Client: The target is an archaeal P-II family nitrogen regulator: MKRIEAVFRAEKKWDVTDALTNNGVPYTVFQVEGIGKQLGEKDVGENYFKFSTLPKAMVVCYVEDDSVDSVQKTIADAARTGKRGDGIIVASDVFEAQRIRTSENL

The starting minibinder is: GEEEEERAEARLERAEEAAAEFSREVEREIGYRIFADLELDEDNEIEVTMTVVPARPSPGNQVPREDQKEVAREMLEALAEAAQ

Here is the predicted structure of the unmutated complex.
Amino acid sequence: MKRIEAVFRAEKKWDVTDALTNNGVPYTVFQVEGIGKQLGEKDVGENYFKFSTLPKAMVVCYVEDDSVDSVQKTIADAARTGKRGDGIIVASDVFEAQRIRTSENL
Amino acid sequence: GEEEEERAEARLERAEEAAAEFSREVEREIGYRIFADLELDEDNEIEVTMTVVPARPSPGNQVPREDQKEVAREMLEALAEAAQ
Repeated sequence: MKRIEAVFRAEKKWDVTDALTNNGVPYTVFQVEGIGKQLGEKDVGENYFKFSTLPKAMVVCYVEDDSVDSVQKTIADAARTGKRGDGIIVASDVFEAQRIRTSENL
Repeated sequence: GEEEEERAEARLERAEEAAAEFSREVEREIGYRIFADLELDEDNEIEVTMTVVPARPSPGNQVPREDQKEVAREMLEALAEAAQ
């Protein structure tokens, strides 16, 4: 089992969640903030702390190992604009998962 | 040119490696997850966008704004050094 986490443009929230629903993939969705800055940009006195904040959405999915590539593609295709700031998808191992109702290992 | 683009890509790769290492350290020691999106702009400079969330589930899935700013500052410093 893998945990897929994706952070992407907030305006793509419904595109992504609709795509996941249409493919039968359960998800949790959050509104989050991105903090943007160019690397190497010099501090201008005390004004360096004026980071740009960008509205982002985040989804979390738990999928079978053989579904990871398919779900990542589903999210990426729905979220993509082709411009910088489209976001990233991270997949990670799940050490242990249980069904809350039954305590069944997943 | 092609040589300049190759050097910029190498800088990006070093910055991405540093971002991953910094993110692992912050999660281990403080309990925040960082999603760092690094890309080259038209001038071959690295643009960084970070999202900082709690590593454990929480209502609203938010980190205090002051902590977000501090993590962002420390990340940018580490990336700038690695990308030299």

Consultant: All the structures and binding effects here, however plausible, are predicted rather than measured.

Client: What happens with the binder's glutamate 47 to tryptophan and threonine 51 to valine?

Consultant: The variant comes out behind in the prediction. Both replacements make the second strand more hydrophobic, but neither this design nor the start docks reliably, so contacts offer no explanation. The start remains the baseline.

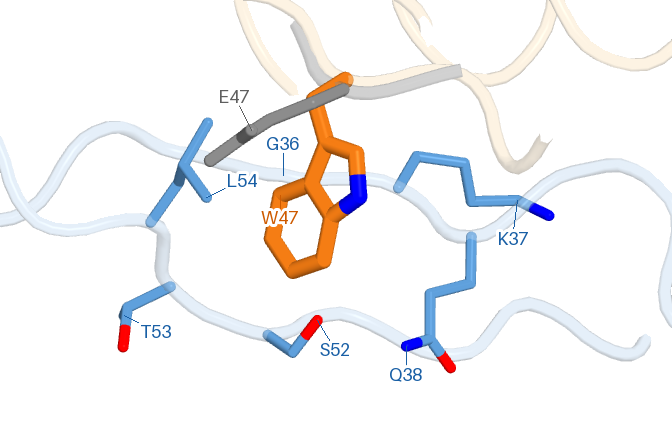
Glutamate 47 to tryptophan near target Lys37 and Gln38, with the old binder overlaid on the new pose, the old side chain gray, the new orange and target residues blue. In every panel, a dashed line is a polar contact in that particular model; some don't hold up in repeat predictions, and the text doesn't count them.

Client: And arginine 33 to isoleucine with alanine 72 to leucine?

Consultant: That pair also falls behind in the prediction. The first strand loses a charge and the second helix gains bulk, with the binder's placement still uncertain.

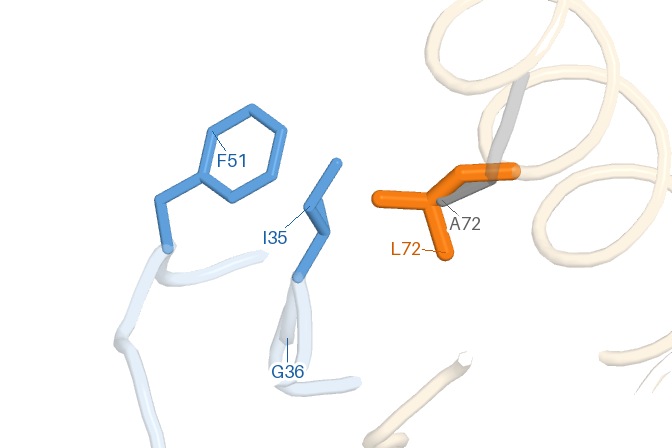
Alanine 72 to leucine, with target Ile35, Gly36 and Phe51.

Client: What about aspartate 37 to glutamate, threonine 49 to glutamine and leucine 79 to alanine?

Consultant: The prediction puts them behind the baseline. Longer polar side chains on the strands and a smaller one on the second helix yield no dependable interface.

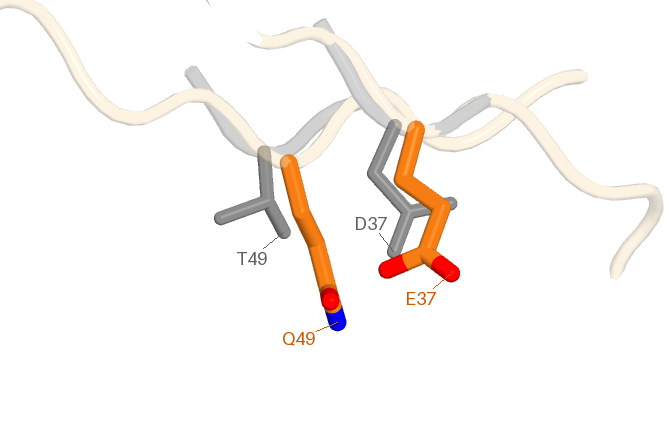
Aspartate 37 to glutamate and threonine 49 to glutamine, old binder overlaid on the new pose, with no target residue close enough to draw.

Client: Valine 53 to isoleucine, arginine 65 to isoleucine and arginine 73 to glutamine?

Consultant: This variant comes out behind. The second strand grows slightly bulkier and the second helix sheds positive charge, but the predicted docking stays unresolved.

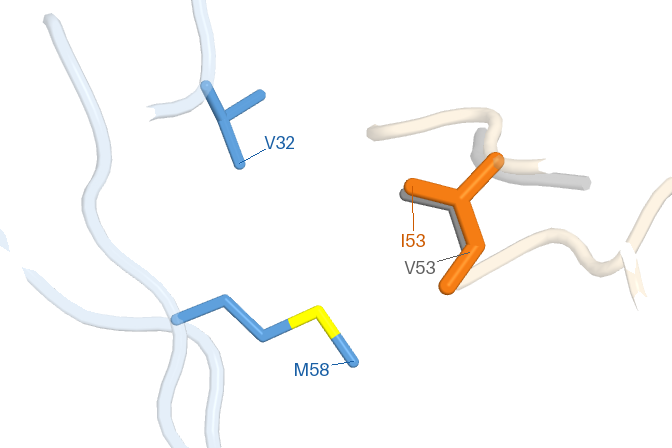
Valine 53 to isoleucine, with target Val32 and Met58.

Client: How do methionine 50 to aspartate, threonine 51 to tyrosine and alanine 72 to leucine fare?

Consultant: They land behind in the prediction. Aspartate generally suits strands poorly, though without a trustworthy complex the cause is open.

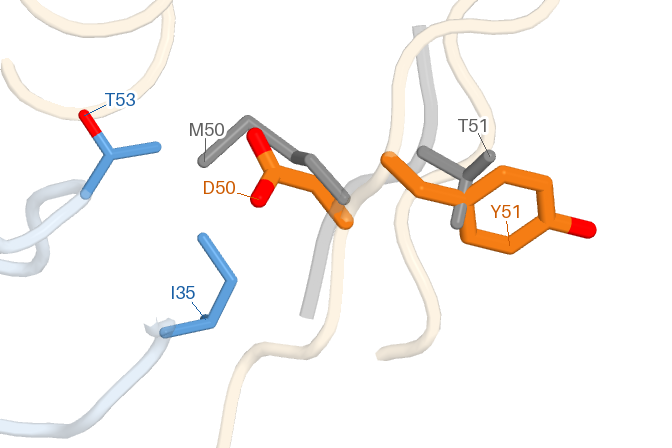
Threonine 51 to tyrosine and methionine 50 to aspartate near target Ile35 and Thr53, old binder overlaid on the new pose.

Client: Alanine 36 to serine and aspartate 41 to serine?

Consultant: In the prediction, these come out behind. Small hydroxyl side chains on the first strand leave the binder without a settled position.

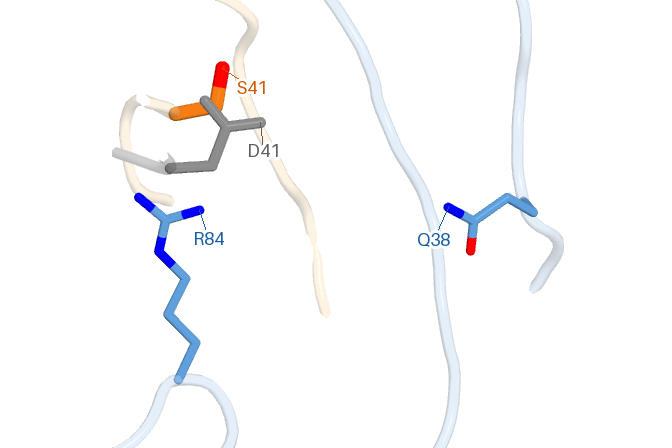
Aspartate 41 to serine, with target Gln38 and Arg84.

Client: What of phenylalanine 35 to arginine with alanine 36 to glutamine?

Consultant: The variant trails the baseline in the prediction. The first strand trades hydrophobic side chains for polar ones, and no credible binding mode emerges.

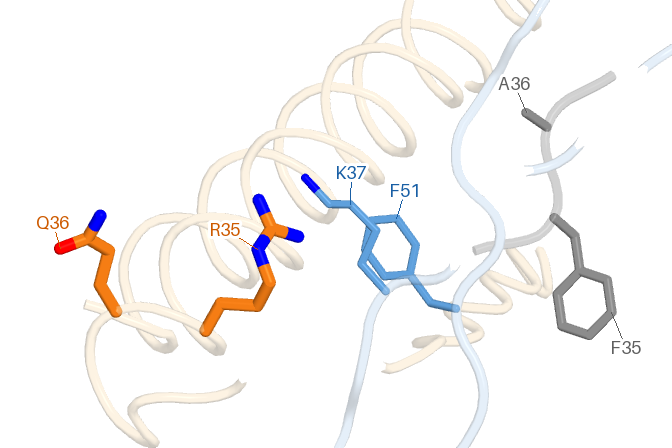
Phenylalanine 35 to arginine and alanine 36 to glutamine near target Lys37 and Phe51, old binder overlaid on the new pose.

Client: Glutamate 39 to arginine and glycine 60 to alanine?

Consultant: The prediction places them behind. One reverses a first-strand charge and the other restricts a loop, but the docking is too uncertain to say which matters.

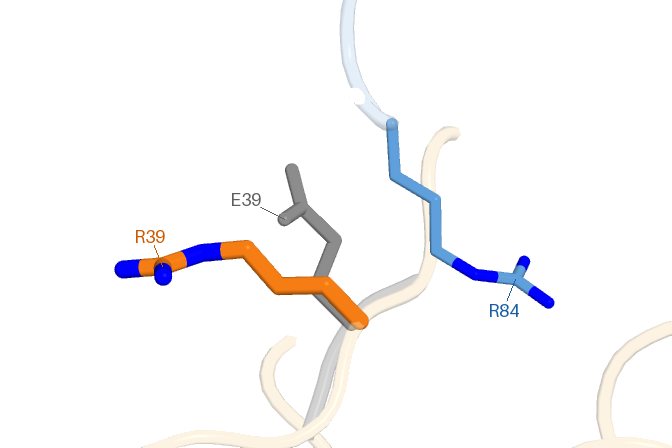
Glutamate 39 to arginine, with target Arg84.

Client: And methionine 50 to isoleucine with proline 57 to leucine?

Consultant: This variant comes out ahead in the prediction and becomes the baseline. A well-defined complex appears. The binder's Ile50, on the second strand, forms a main-chain hydrogen bond with target Ile35, while its loop residue Leu57 rests against target Phe30 and Met58. Branched isoleucine may steady the strand for pairing, and leucine suits that greasy patch, but their shares cannot be separated.

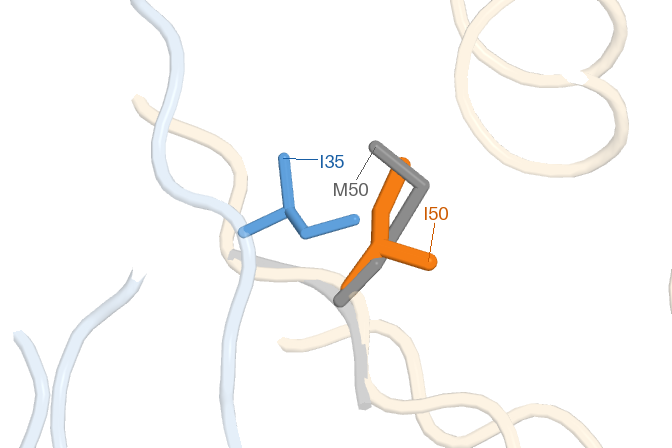
Methionine 50 to isoleucine, with target Ile35.

Client: What about arginine 33 to glutamine, leucine 40 to valine and valine 53 to leucine?

Consultant: They come out far behind in the prediction, and the defined complex disappears. The binder's Arg33 forms a salt bridge with target Glu5, despite the like charge of target Arg3 nearby, and neutral glutamine cannot reproduce it. That may matter, since the binder's Leu40 only grazes target Arg84, and its Val53 only brushes target Val32 and Met58.

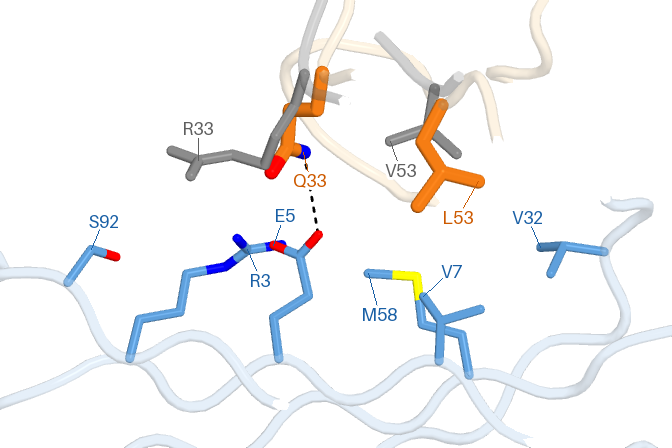
Arginine 33 to glutamine and valine 53 to leucine, with target Arg3, Glu5, Val32 and Met58.

Client: Aspartate 41 to tryptophan and alanine 80 to methionine?

Consultant: The prediction leaves this pair far behind, with no reliable docking. In the baseline, the binder's Asp41 hydrogen-bonds to target Gln38 and lies against target Arg84, while its Ala80 touches target Leu39. Tryptophan may fit that polar spot badly, or methionine may crowd the helix contact.

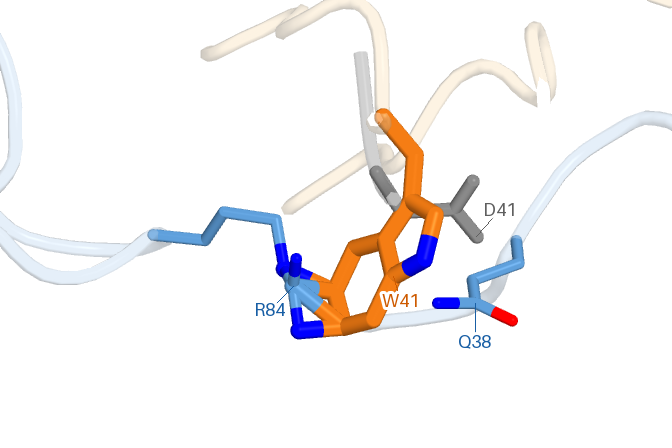
Aspartate 41 to tryptophan, with target Gln38 and Arg84.

Client: Isoleucine 50 to glutamine and valine 53 to isoleucine?

Consultant: Far behind in the prediction, and the binder loses its defined position. Glutamine could in principle keep the main-chain bond to target Ile35, so isoleucine's contribution at position 50 may be to support the strand. Extra bulk beside target Val32 and Met58 could also be responsible.

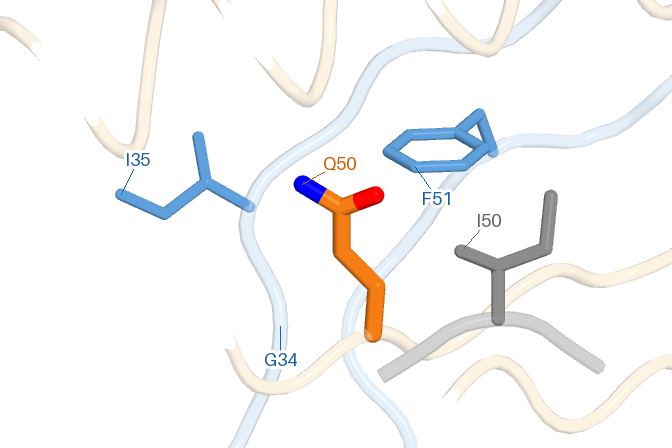
Isoleucine 50 to glutamine, with target Gly34, Ile35 and Phe51.

Client: How about glutamate 47 to tryptophan, lysine 69 to leucine and leucine 76 to valine?

Consultant: Together they come out ahead in the prediction, giving a new baseline. The binder's Trp47 gives up glutamate's salt bridge to target Arg84 but spreads across target Lys37, Gln38 and Arg84, whose long side chains suit a broad ring. On the second helix, Val76 reaches target Leu39 and Phe51 as well as Lys37, and Ala72 now meets target Phe51. Binder Leu69, like the lysine, makes only glancing contact.

The wider packing seems to outweigh the further loss of binder Glu42's bridge to target Arg84 and binder Ala80's contact with target Leu39. Trp47 also appears in the opening variant, which trails, so its companions probably matter.

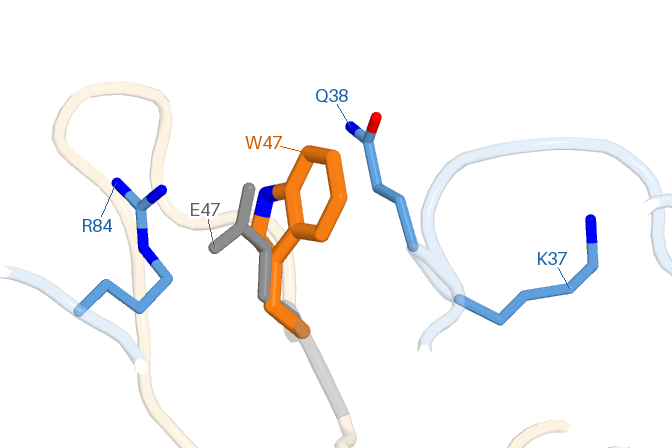
Glutamate 47 to tryptophan, with target Lys37, Gln38 and Arg84.

Client: Threonine 49 to glutamate and alanine 83 to isoleucine?

Consultant: The prediction puts this variant ahead, and both replacements join the baseline. Where the binder's Thr49 sits against target Gly34, glutamate reaches target Leu54 and forms a salt bridge with target Lys56. Near the helix end, binder Ile83 meets target Leu39, which alanine does not steadily touch. Binder Glu42 also regains its bridge to target Arg84. Both charge pairing and hydrophobic contact plausibly help.

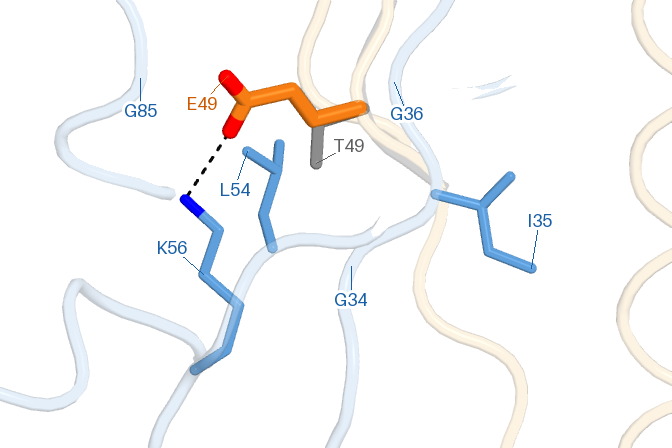
Threonine 49 to glutamate, with target Gly34, Leu54 and Lys56.

Client: Leucine 69 to arginine and leucine 79 to valine?

Consultant: These come out far behind in the prediction. The binder's Arg69 loses leucine's light touch on target Ile35 and Phe51, while its Val79 still meets target Leu39. Elsewhere, binder Val48, Val53 and Arg65 lose their contacts with target Lys37, Val32 and Thr53, respectively. A charge near hydrophobic residues, or a shorter helix side chain, may disturb the wider fit.

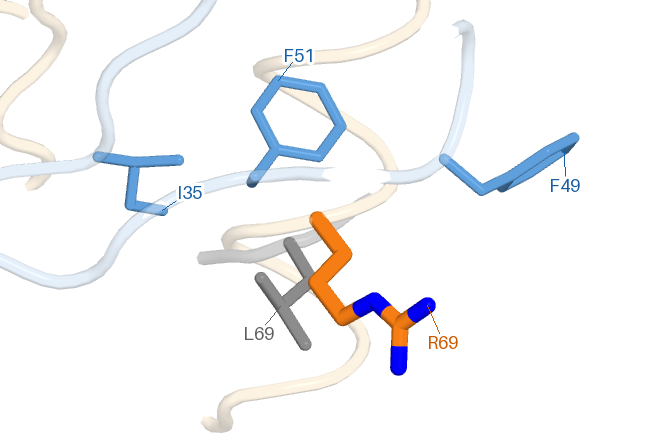
Leucine 69 to arginine, with target Ile35, Phe49 and Phe51.

Client: What happens with phenylalanine 35 to leucine, glutamate 39 to aspartate and leucine 57 to phenylalanine?

Consultant: The variant finishes behind in the prediction. The binder's Leu35 keeps target Glu5, Val7, Ile88 and Val90 but loses Met58. Its shorter Asp39 stays against target Arg84 yet misses the hydrogen bond to target Gly85's backbone. Its Phe57 merely skims target Phe30 and leaves Met58.

Binder Val53 gains packing against target Met58, but Glu42's salt bridge and hydrogen bonds from Thr51 and Arg65 disappear from the binder. Reach and shape seem to matter even when the chemistry is similar.

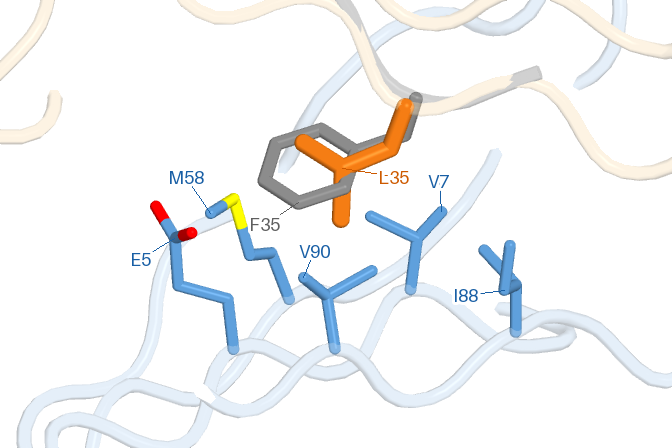
Phenylalanine 35 to leucine, with target Glu5, Val7, Met58, Ile88 and Val90.

Client: Threonine 51 to valine and alanine 80 to glutamate?

Consultant: Ahead in the prediction, so this becomes the baseline. The binder's Val51 loses threonine's hydrogen bond to target Glu33's backbone but keeps target Val7 and Val32, which suit a nonpolar neighbor. Binder Glu80, replacing an alanine without steady contact, lies along target Leu39 and hydrogen-bonds to target Gly40's backbone. That new attachment may help, though neither replacement is tested alone.

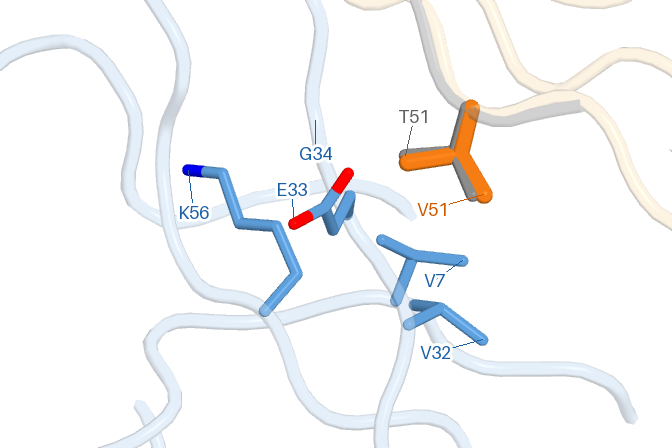
Threonine 51 to valine, with target Val7, Val32 and Glu33.

Client: Glutamate 49 to aspartate and alanine 72 to leucine?

Consultant: The pair slips behind in the prediction. The binder's Asp49 keeps the bridge to target Lys56 and adds a hydrogen bond to target Ile35's backbone, but leaves target Leu54. Binder Leu72 retains target Ile35 while trading target Phe51 for Gly36 and Phe49.

Binder Ile50 and Pro59 gain packing, whereas binder Arg33, Val48 and Leu57 lose theirs against target Glu5, Lys37 and Phe30, respectively. The bulkier leucine may shift the fit, although the contacts give no clear verdict.

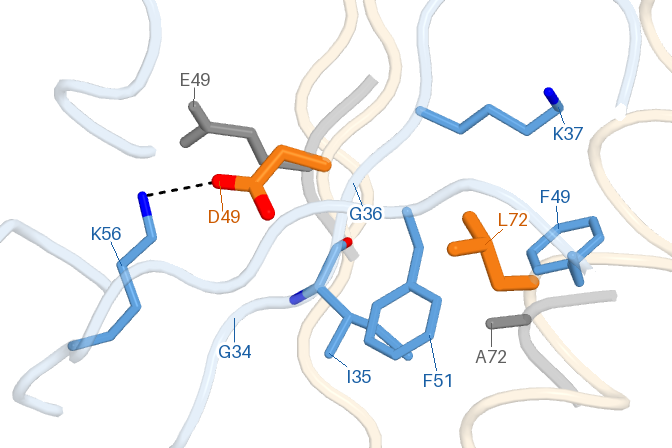
Glutamate 49 to aspartate and alanine 72 to leucine, with target Ile35, Phe49, Phe51 and Lys56.

Client: And glutamine 68 to arginine with arginine 73 to glutamate?

Consultant: This variant comes out about level in the prediction, and the baseline stays. The binder's Arg68 turns a faint contact into a salt bridge with target Glu33. Its Glu73 keeps target Phe51 but loses Phe49, and its Glu42 loses the bridge to target Arg84. The gain and losses may cancel.

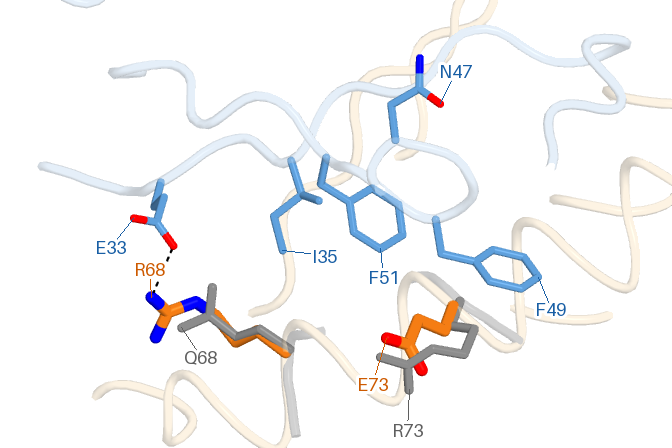
Arginine 73 to glutamate and glutamine 68 to arginine, with target Glu33, Phe49 and Phe51.

Client: Which design is best overall?

Consultant: The baseline that carries Trp47, Glu49, Ile50, Val51, Leu57, Leu69, Val76, Glu80 and Ile83 comes out far ahead of the start in the prediction, with a confidently modelled interface: GEEEEERAEARLERAEEAAAEFSREVEREIGYRIFADLELDEDNEIWVEIVVVPARLSPGNQVPREDQLEVAREMVEALEEAIQ

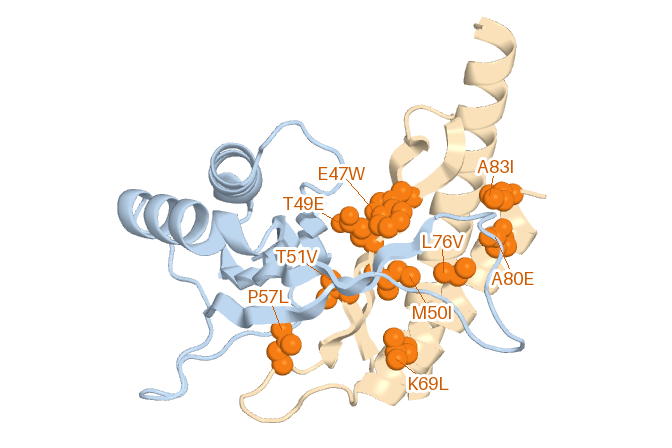
The whole final complex, target pale blue and binder pale orange, with side chains that differ from the start as orange spheres.

Client: What does this target want from a binder?

Consultant: The predictions favor strand pairing, with binder Ile46, Val48 and Ile50 bonding through the main chain to target Leu39, Lys37 and Ile35. Around that, they favor well-fitted hydrophobic groups: binder Phe35 and Val51 near target Val7, Leu57 on target Phe30 and Met58, and Trp47 across target Lys37, Gln38 and Arg84. On the helix, compact Ala72 and Val76 suit target Phe51, while Leu79 and Ile83 cover target Leu39.

They also favor complementary charges, pairing binder Arg33, Glu42, Glu49 and Arg65 with target Glu5, Arg84, Lys56 and Glu33, respectively. Binder Glu39 and Glu80 supply the length to reach the target's backbone.

With the caution that every replacement comes in company, the predictions argue against polar residues at binder position 50, positive charge at 69, removing the charge at 33, extra bulk at 41, 53, 57 or 72, and shorter side chains at 35, 39, 49 or 79.